Interviewer: The target is an EVE domain-containing protein, with this sequence: MNYEGHYLILKRADYTRELCLTATESVMALIQCGFWPLYKQTPCKNIVKSGEKVLIYLPGDEPDTQHVMGSFTIAKVTPWTTFHKRKYPLQLDAEPSVVLEMTDVEVFDLPVPIKPLLDKLDLTPTNRQKWGCVMVGGMRRITPNDYSLLSSM

The starting nanobody, numbered sequentially along its chain, is: EVQLVESGGGLVQPGGSLRLSCAASGVTSSNNAMGWFRQAPGKGREFVATHLRIGTLERTNYADSVKGRFTISRDNAGNSVYLQMNSLRAEDTAVYYCLFYNIVLPPDQPEYKYWGQGTQVTVSS

Computed backbone of the complex, before any changes:
């Protein structure tokens, strides 16, 4: 039986550019280009499928961070090509492996803060000081309970 | 191809005000940033202010040296940017350059960034 996956993906600010973009602005740039790159070491890269749902988390200590700001559905998983490289609007630190083509994109009017939900989330580590380690590699599979809590506040 | 036309520079006494304007033509995407850099004699170019527009987001950003004195704004169409400069000081003397960024293009493409010709601002008693 194939279970429909739910995922949490992160995006940080892009401060390596001459024109710096906040984490939120960087997500808006990805939404405008229509695809989200994954790298060889990105967790979940080999298990994600069309139809699965992704929440967008902004880590950091800026005013727009520590929130889930939106969601999308994976339309397709396709290889990274020179077509994507020519259109990708953000700094690349490495060559991406695949892209997630996005559909059903939602930008939340009220981003969902993570801190009030820590006691209710399955993904919360036993040691709360380790919260920063939950998203190692930039992507993580989450439970349906966590998806519901992070998409409905 | 984006083209930038700047105006509003000139000579002003310390404490005075100027308003710079920059009109962009050839704009094909509402996802862009416009702004100002300046270059004083013998110095490198210095960031002054930007107005970023992407999707429904808008944000201004200012160099610390101009916060509270300078205000960046755009017209409703978003193709012109203005810099209101108040409480001018001698150290604000520079050539002010308008910039336009196609922020949804790769930064290494020639179409990513365009410069204006510059307009001289001189603050002198």
């Amino acid at each position: 039986m194939n279970y429909e996956g739910h995922y949490l993906i992160l995006k940080r600010a892009d401060y390596t550019r001459e024109l710096c973009l906040t984490a939120t602005e960087s997500v808006m740039a990805l939404i405008q280009c229509g695809f989200w790159p994954l790298y060889k070491q990105t967790p979940c890269k080999n298990i994600v499928k069309s139809g699965e749902k992704v929440l967008i988390y902004l880590p950091g200590d800026e005013p727009d961070t520590q929130h889930v700001m939106g969601s999308f559905t994976i339309a397709k998983v396709t290889p990274w090509t020179t077509f994507h490289k020519r259109k990708y609007p953000l700094q690349l630190d490495a060559e991406p492996s695949v892209v997630l083509e996005m559909t059903d994109v939602e930008v939340f009017d009220l981003p969902v803060p993570i801190k009030p939900l820590l006691d209710k989330l399955d993904l919360t580590p036993t040691n709360r000081q380790k919260w920063g380690c939950v998203m190692v590699g930039g992507m993580r599979r989450i439970t349906p309970n966590d998806y519901s809590l992070l998409s409905s506040m | 191809e984006v083209q930038l036309v700047e105006s509003g520079g000139g000579l002003v006494q310390p404490g005075g005000s100027l308003r710079l304007s920059c009109a962009a033509s050839g704009v094909t995407s509402s996802n862009n940033a416009m702004g100002w850099f300046r270059q004083a004699p013998g110095k490198g170019r210095e960031f002054v202010a930007t107005h970023l527009r992407i999707g429904t987001l808008e944000r201004t950003n200012y160099a610390d040296s101009v916060k509270g004195r300078f205000t960046i704004s755009r017209d409703n169409a978003g193709n012109s940017v203005y810099l209101q400069m108040n409480s001018l000081r001698a150290e604000d003397t520079a050539v002010y350059y308008c910039l336009f960024y196609n922020i949804v293009l790769p930064p290494d493409q020639p179409e990513y960034k365009y410069w204006g010709q510059g307009t001289q601002v001189t603050v002198s008693s």

Designer: Every structure here, and every gain, loss or tie, is a computational estimate rather than a measurement.

Interviewer: Is Y101N+Y112W predicted to improve on the starting binder?

Designer: No, it is a large setback. In the binder's CDR3, Y101 rests against target E18 and L19, while Y112 contacts and hydrogen-bonds to target R17. The variant has no reliable placement on the target. Shrinking one ring or enlarging the other could be responsible. The starting design remains the current lead.

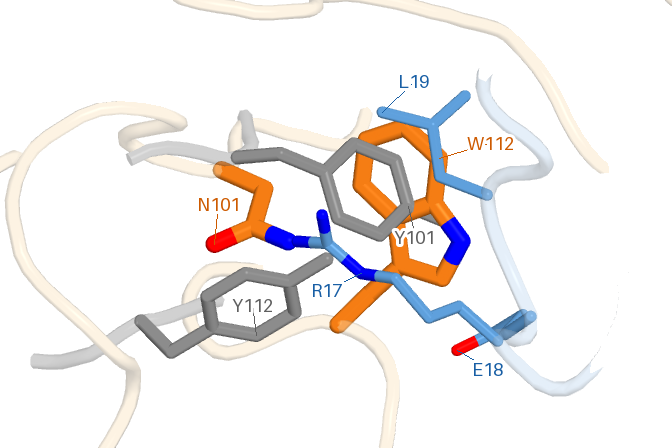
Y101N+Y112W is overlaid on the earlier pose near R17, E18 and L19, with old side chains gray, new ones orange and target residues blue. Here and below, any dashes link polar atoms that lie close in one sampled model; the text goes by what most predictions agree on, which may be fewer bonds.

Interviewer: What does N31Y+L52F do to affinity?

Designer: It reduces predicted affinity, so neither substitution stays. In CDR1, tyrosine keeps N31's contact with target Q32 but loses the hydrogen bond. In CDR2, L52 lies against target E25, whereas phenylalanine meets L19 and L21 instead. Binder L57 also leaves target T24. The bulkier rings may fit less well.

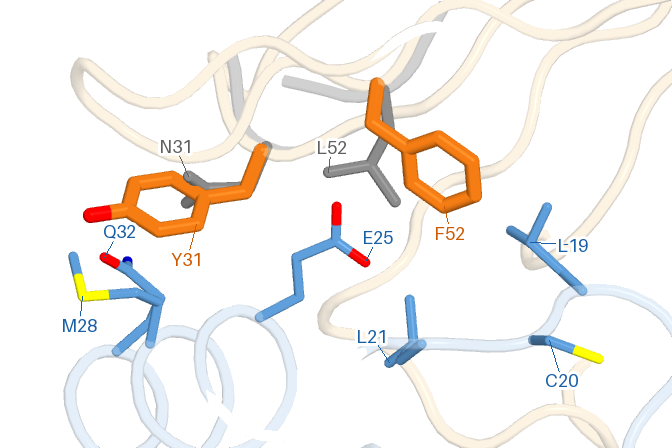
N31Y+L52F is shown with target L19, L21, E25 and Q32.

Interviewer: Briefly, V104Y+Q109M and binding?

Designer: Predicted binding is badly impaired, with no dependable pose. In CDR3, V104 only grazes target Q32, K87 and P89, and Q109 hydrogen-bonds to the backbone of target R86. Tyrosine may be too large, and methionine lacks glutamine's hydrogen-bonding amide, but the effects cannot be separated.

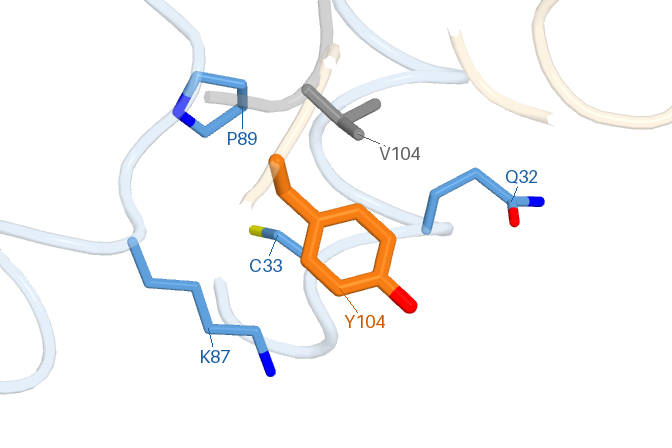
V104Y is shown with target Q32, C33, K87 and P89.

Interviewer: Does D108G hurt binding?

Designer: No, it is predicted to help, and it enters the current lead. Neither residue at this CDR3 position holds a steady target contact, but the neighbors rearrange. Binder Y101 gains contact with target R17, V104 with C33, and Y112 hydrogen-bonds to the R86 backbone. Binder P106 and Q109 lose their hold on R86. Glycine's flexibility may let the loop settle more favorably.

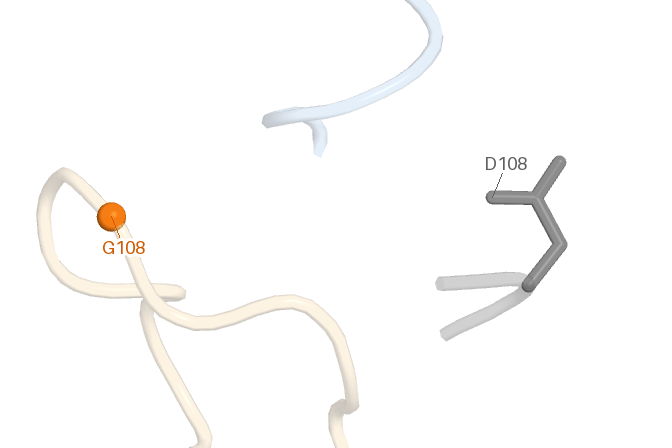
D108G is shown with the old binder overlaid on the new pose and no target residue near enough to draw.

Interviewer: Does R53S+K113A disrupt association?

Designer: No, the prediction favors association, and both are carried forward. Position 53 in CDR2 makes no lasting target contact either way. In CDR3, K113 gives up a salt bridge with target E18, which alanine merely brushes, while binder V104 gains contact with target A29. These contacts do not readily explain the gain, though the bridge appears dispensable.

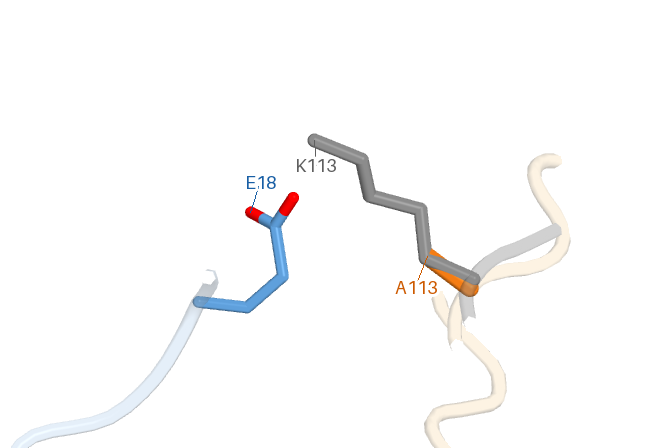
K113A is shown beside target E18.

Interviewer: Does L57S+Y112N bind more tightly than the current lead?

Designer: No, modelled binding is far weaker, and the pose is uncertain. L57 in CDR2 lies along target T24, E25 and M28, and Y112 hydrogen-bonds to the backbone of target R86, K87 and Y88. Small polar replacements probably leave too little surface at one site or both.

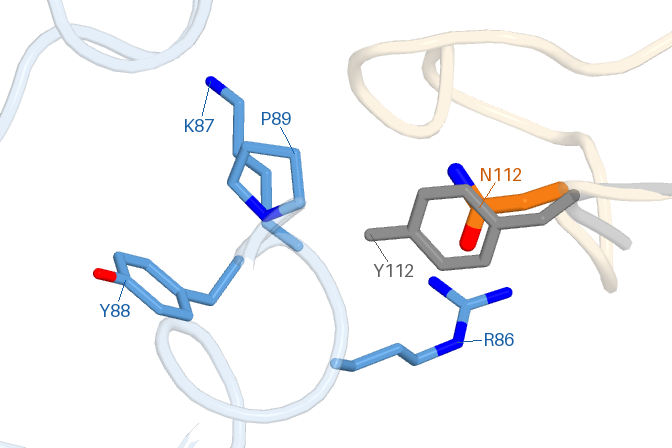
Y112N is shown with target R86, K87, Y88 and P89.

Interviewer: Is G55A expected to be an improvement?

Designer: No, it is much worse, with no trustworthy pose. G55 in CDR2 only skims target M28 and Q32. Perhaps a methyl group has no room there, or the turn needs a backbone shape that only glycine adopts easily.

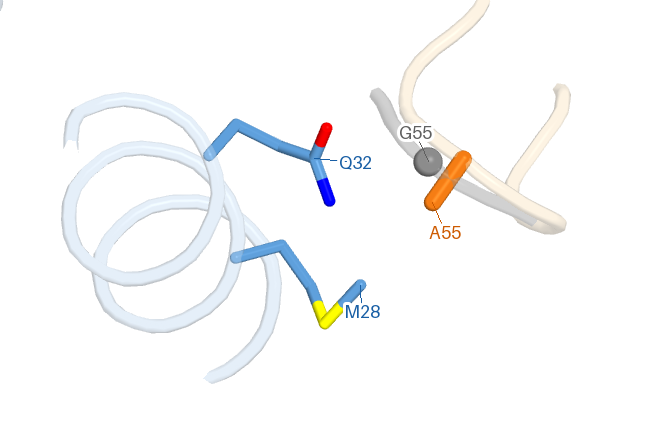
G55A is overlaid on the earlier pose near target M28 and Q32.

Interviewer: How does T50W+T56G affect affinity?

Designer: It raises predicted affinity, and both CDR2 substitutions join the current lead. T50 hardly reaches target L19, whereas tryptophan packs against it, a natural pairing of nonpolar surfaces. Position 56 loses a faint contact with target M28. Binder I54 leaves target L21 and settles against A29 and Q32. Covering L19 is a plausible benefit, but the glycine may contribute too.

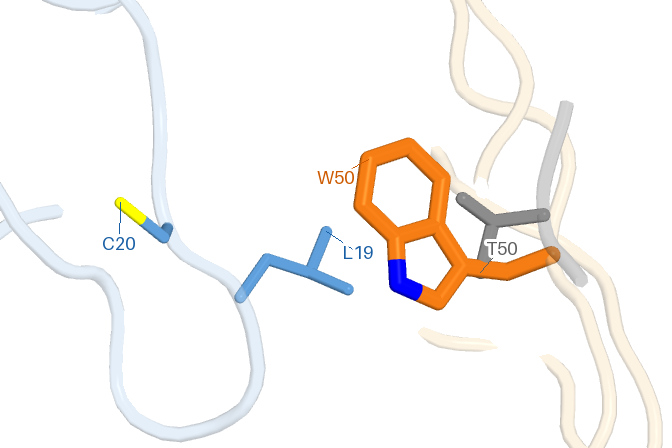
T50W is shown with target L19 and C20.

Interviewer: And P110T?

Designer: It has little predicted effect, so proline stays. The backbone of P110 in CDR3 hydrogen-bonds to target R86, while threonine keeps no steady contact. That bond seems to matter little alone.

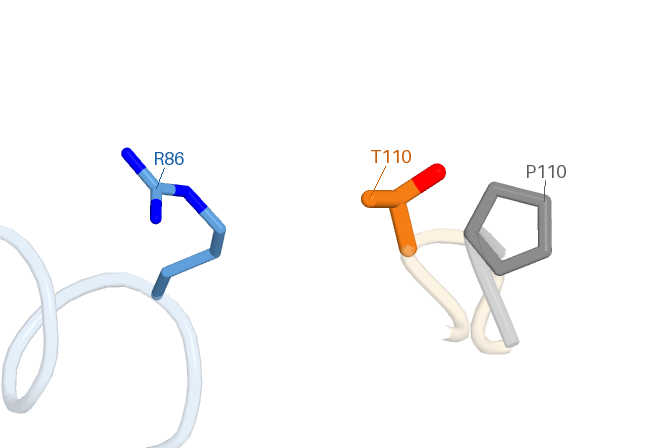
P110T is shown near target R86.

Interviewer: Does Y112F harm binding?

Designer: No, predicted binding is essentially unchanged, and tyrosine is retained. Y112 leans on target R17 and hydrogen-bonds to the backbone of R86, K87 and Y88. Phenylalanine lacks the hydroxyl and only grazes R86 through P89. The tie suggests those bonds add little net benefit, perhaps because water can satisfy the same groups.

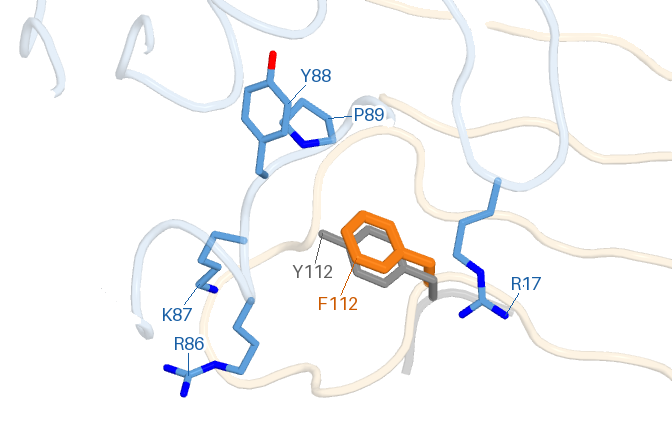
Y112F is shown with target R17 and R86 through P89.

Interviewer: Does I54M+R59M disturb association?

Designer: Yes, severely in the prediction, and the pose shifts. In CDR2, methionine at 54 keeps target E25, M28 and A29 but loses Q32. Methionine at 59 still touches target E25 but loses arginine's salt bridge to it and the hydrogen bond to the C20 backbone. Binder L57, I103 and V104 lose contacts with target T24, L19 and A29, respectively. Arginine may anchor the pose, though either substitution could be at fault.

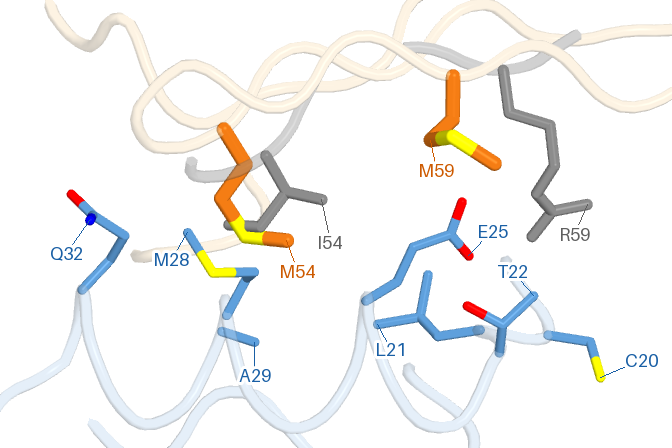
I54M+R59M is shown with target C20, E25, M28, A29 and Q32.

Interviewer: Does L52K+L105Y bind more tightly?

Designer: No, it is expected to bind far more weakly. L52 simply rests against target E25, while lysine adds a salt bridge there, a hydrogen bond to the C20 backbone and contact with L19. In CDR3, however, tyrosine loosens L105's packing against target R86. Binder I54 also loses target Q32, and L57 loses T24 and M28. The new polar bonds may not repay the lost packing and the cost of burying a charge.

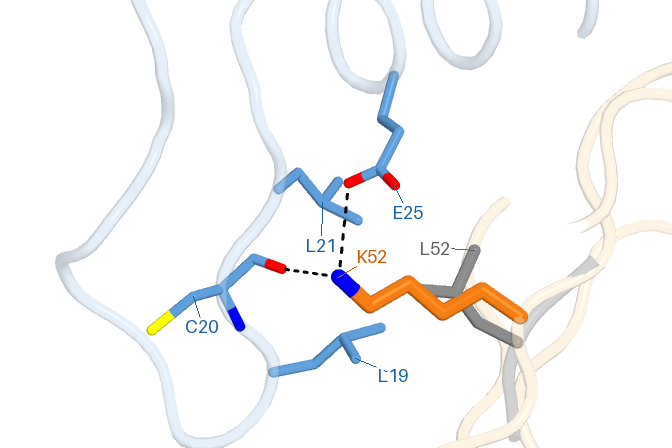
L52K is shown with target L19, C20, L21 and E25.

Interviewer: Would W50Y+P107A be an improvement?

Designer: No, the prediction is roughly equal, so the current lead stands. Tyrosine preserves W50's packing on target L19 and adds a hydrogen bond to the C20 backbone. Proline and alanine at CDR3 position 107 both just brush target K87. Either ring seems able to cover L19.

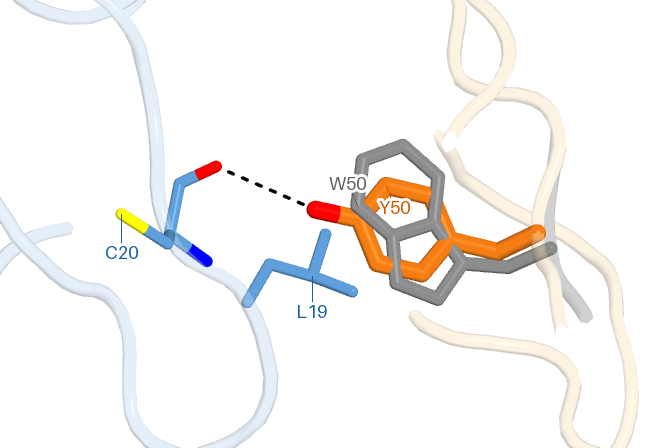
W50Y is shown with target L19 and C20.

Interviewer: What does L105R do to affinity?

Designer: It sharply reduces predicted affinity. Leucine packs against target R86, while arginine trades that for a hydrogen bond to its backbone, and binder I54 loses target Q32. A positive charge probably sits poorly beside target R86 and K87, where leucine can lie along arginine's hydrocarbon stem.

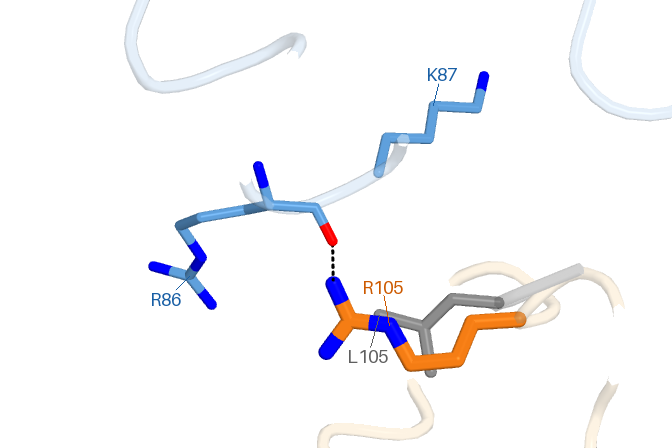
L105R is shown with target R86 and K87.

Interviewer: What about N31F+Y112N?

Designer: Predicted binding is greatly impaired. Phenylalanine at 31 contacts target M28 and Q32 but loses the hydrogen bond to Q32. Asparagine at 112 scarcely reaches target R17 and loses the backbone bonds to R86 through Y88. Binder L99 and V104 gain target E18 and P89, but I54 loses Q32, and L57 loses T24 and E25. Both losing variants with Y112N carry a second substitution, so its share is uncertain.

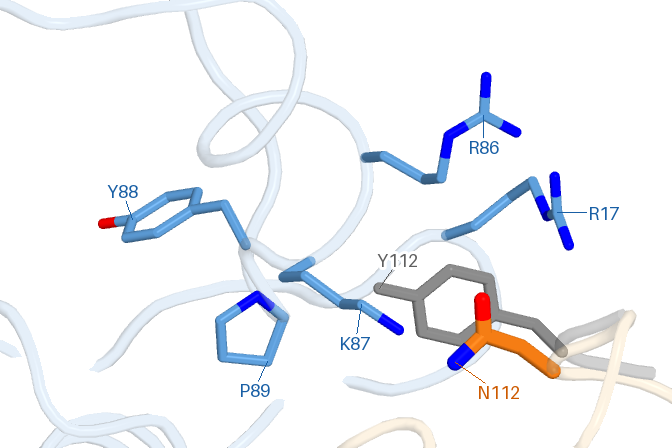
Y112N is shown with target R17 and R86 through P89.

Interviewer: Which design comes out best?

Designer: The one carrying T50W+R53S+T56G+D108G+K113A, which has a confident modelled interface and is predicted to bind far better than the start: EVQLVESGGGLVQPGGSLRLSCAASGVTSSNNAMGWFRQAPGKGREFVAWHLSIGGLERTNYADSVKGRFTISRDNAGNSVYLQMNSLRAEDTAVYYCLFYNIVLPPGQPEYAYWGQGTQVTVSS

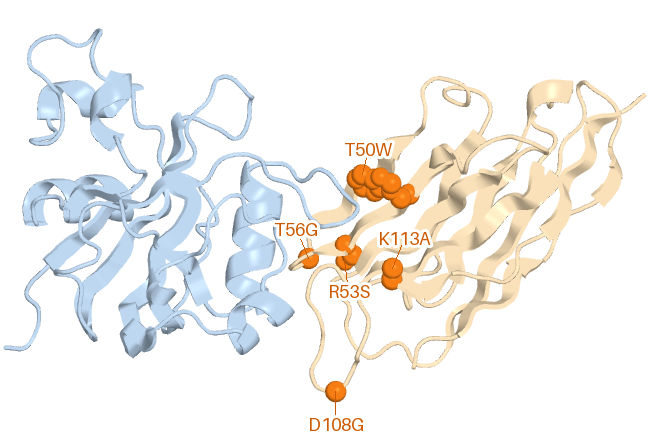
The final complex shows the target in pale blue, the binder in pale orange and the substituted side chains as orange spheres.

Interviewer: What does this target want from a binder?

Designer: The predictions favor nonpolar cover for target L19, from an aromatic residue at binder position 50 alongside A33, Y101 and I103. Along the target's helical stretch from T24 to C33, they favor aliphatic L52, I54, L57 and V104, with R59 pairing with target E25 and N31 hydrogen-bonding to Q32. Near target R17 and R86 through Y88, they favor leucine at 105 and tyrosine or phenylalanine at 112. Much of this comes from paired substitutions, so individual preferences are tentative.

The clearest single findings are to favor glycine at 55 and 108 and to avoid arginine at 105. Variants with rings at 31, 52, 104 or 105, or small polar residues at 57, 101 or 112, also fare worse. Extra hydrogen bonds and salt bridges bring no dependable predicted gain, especially when packing is lost with them.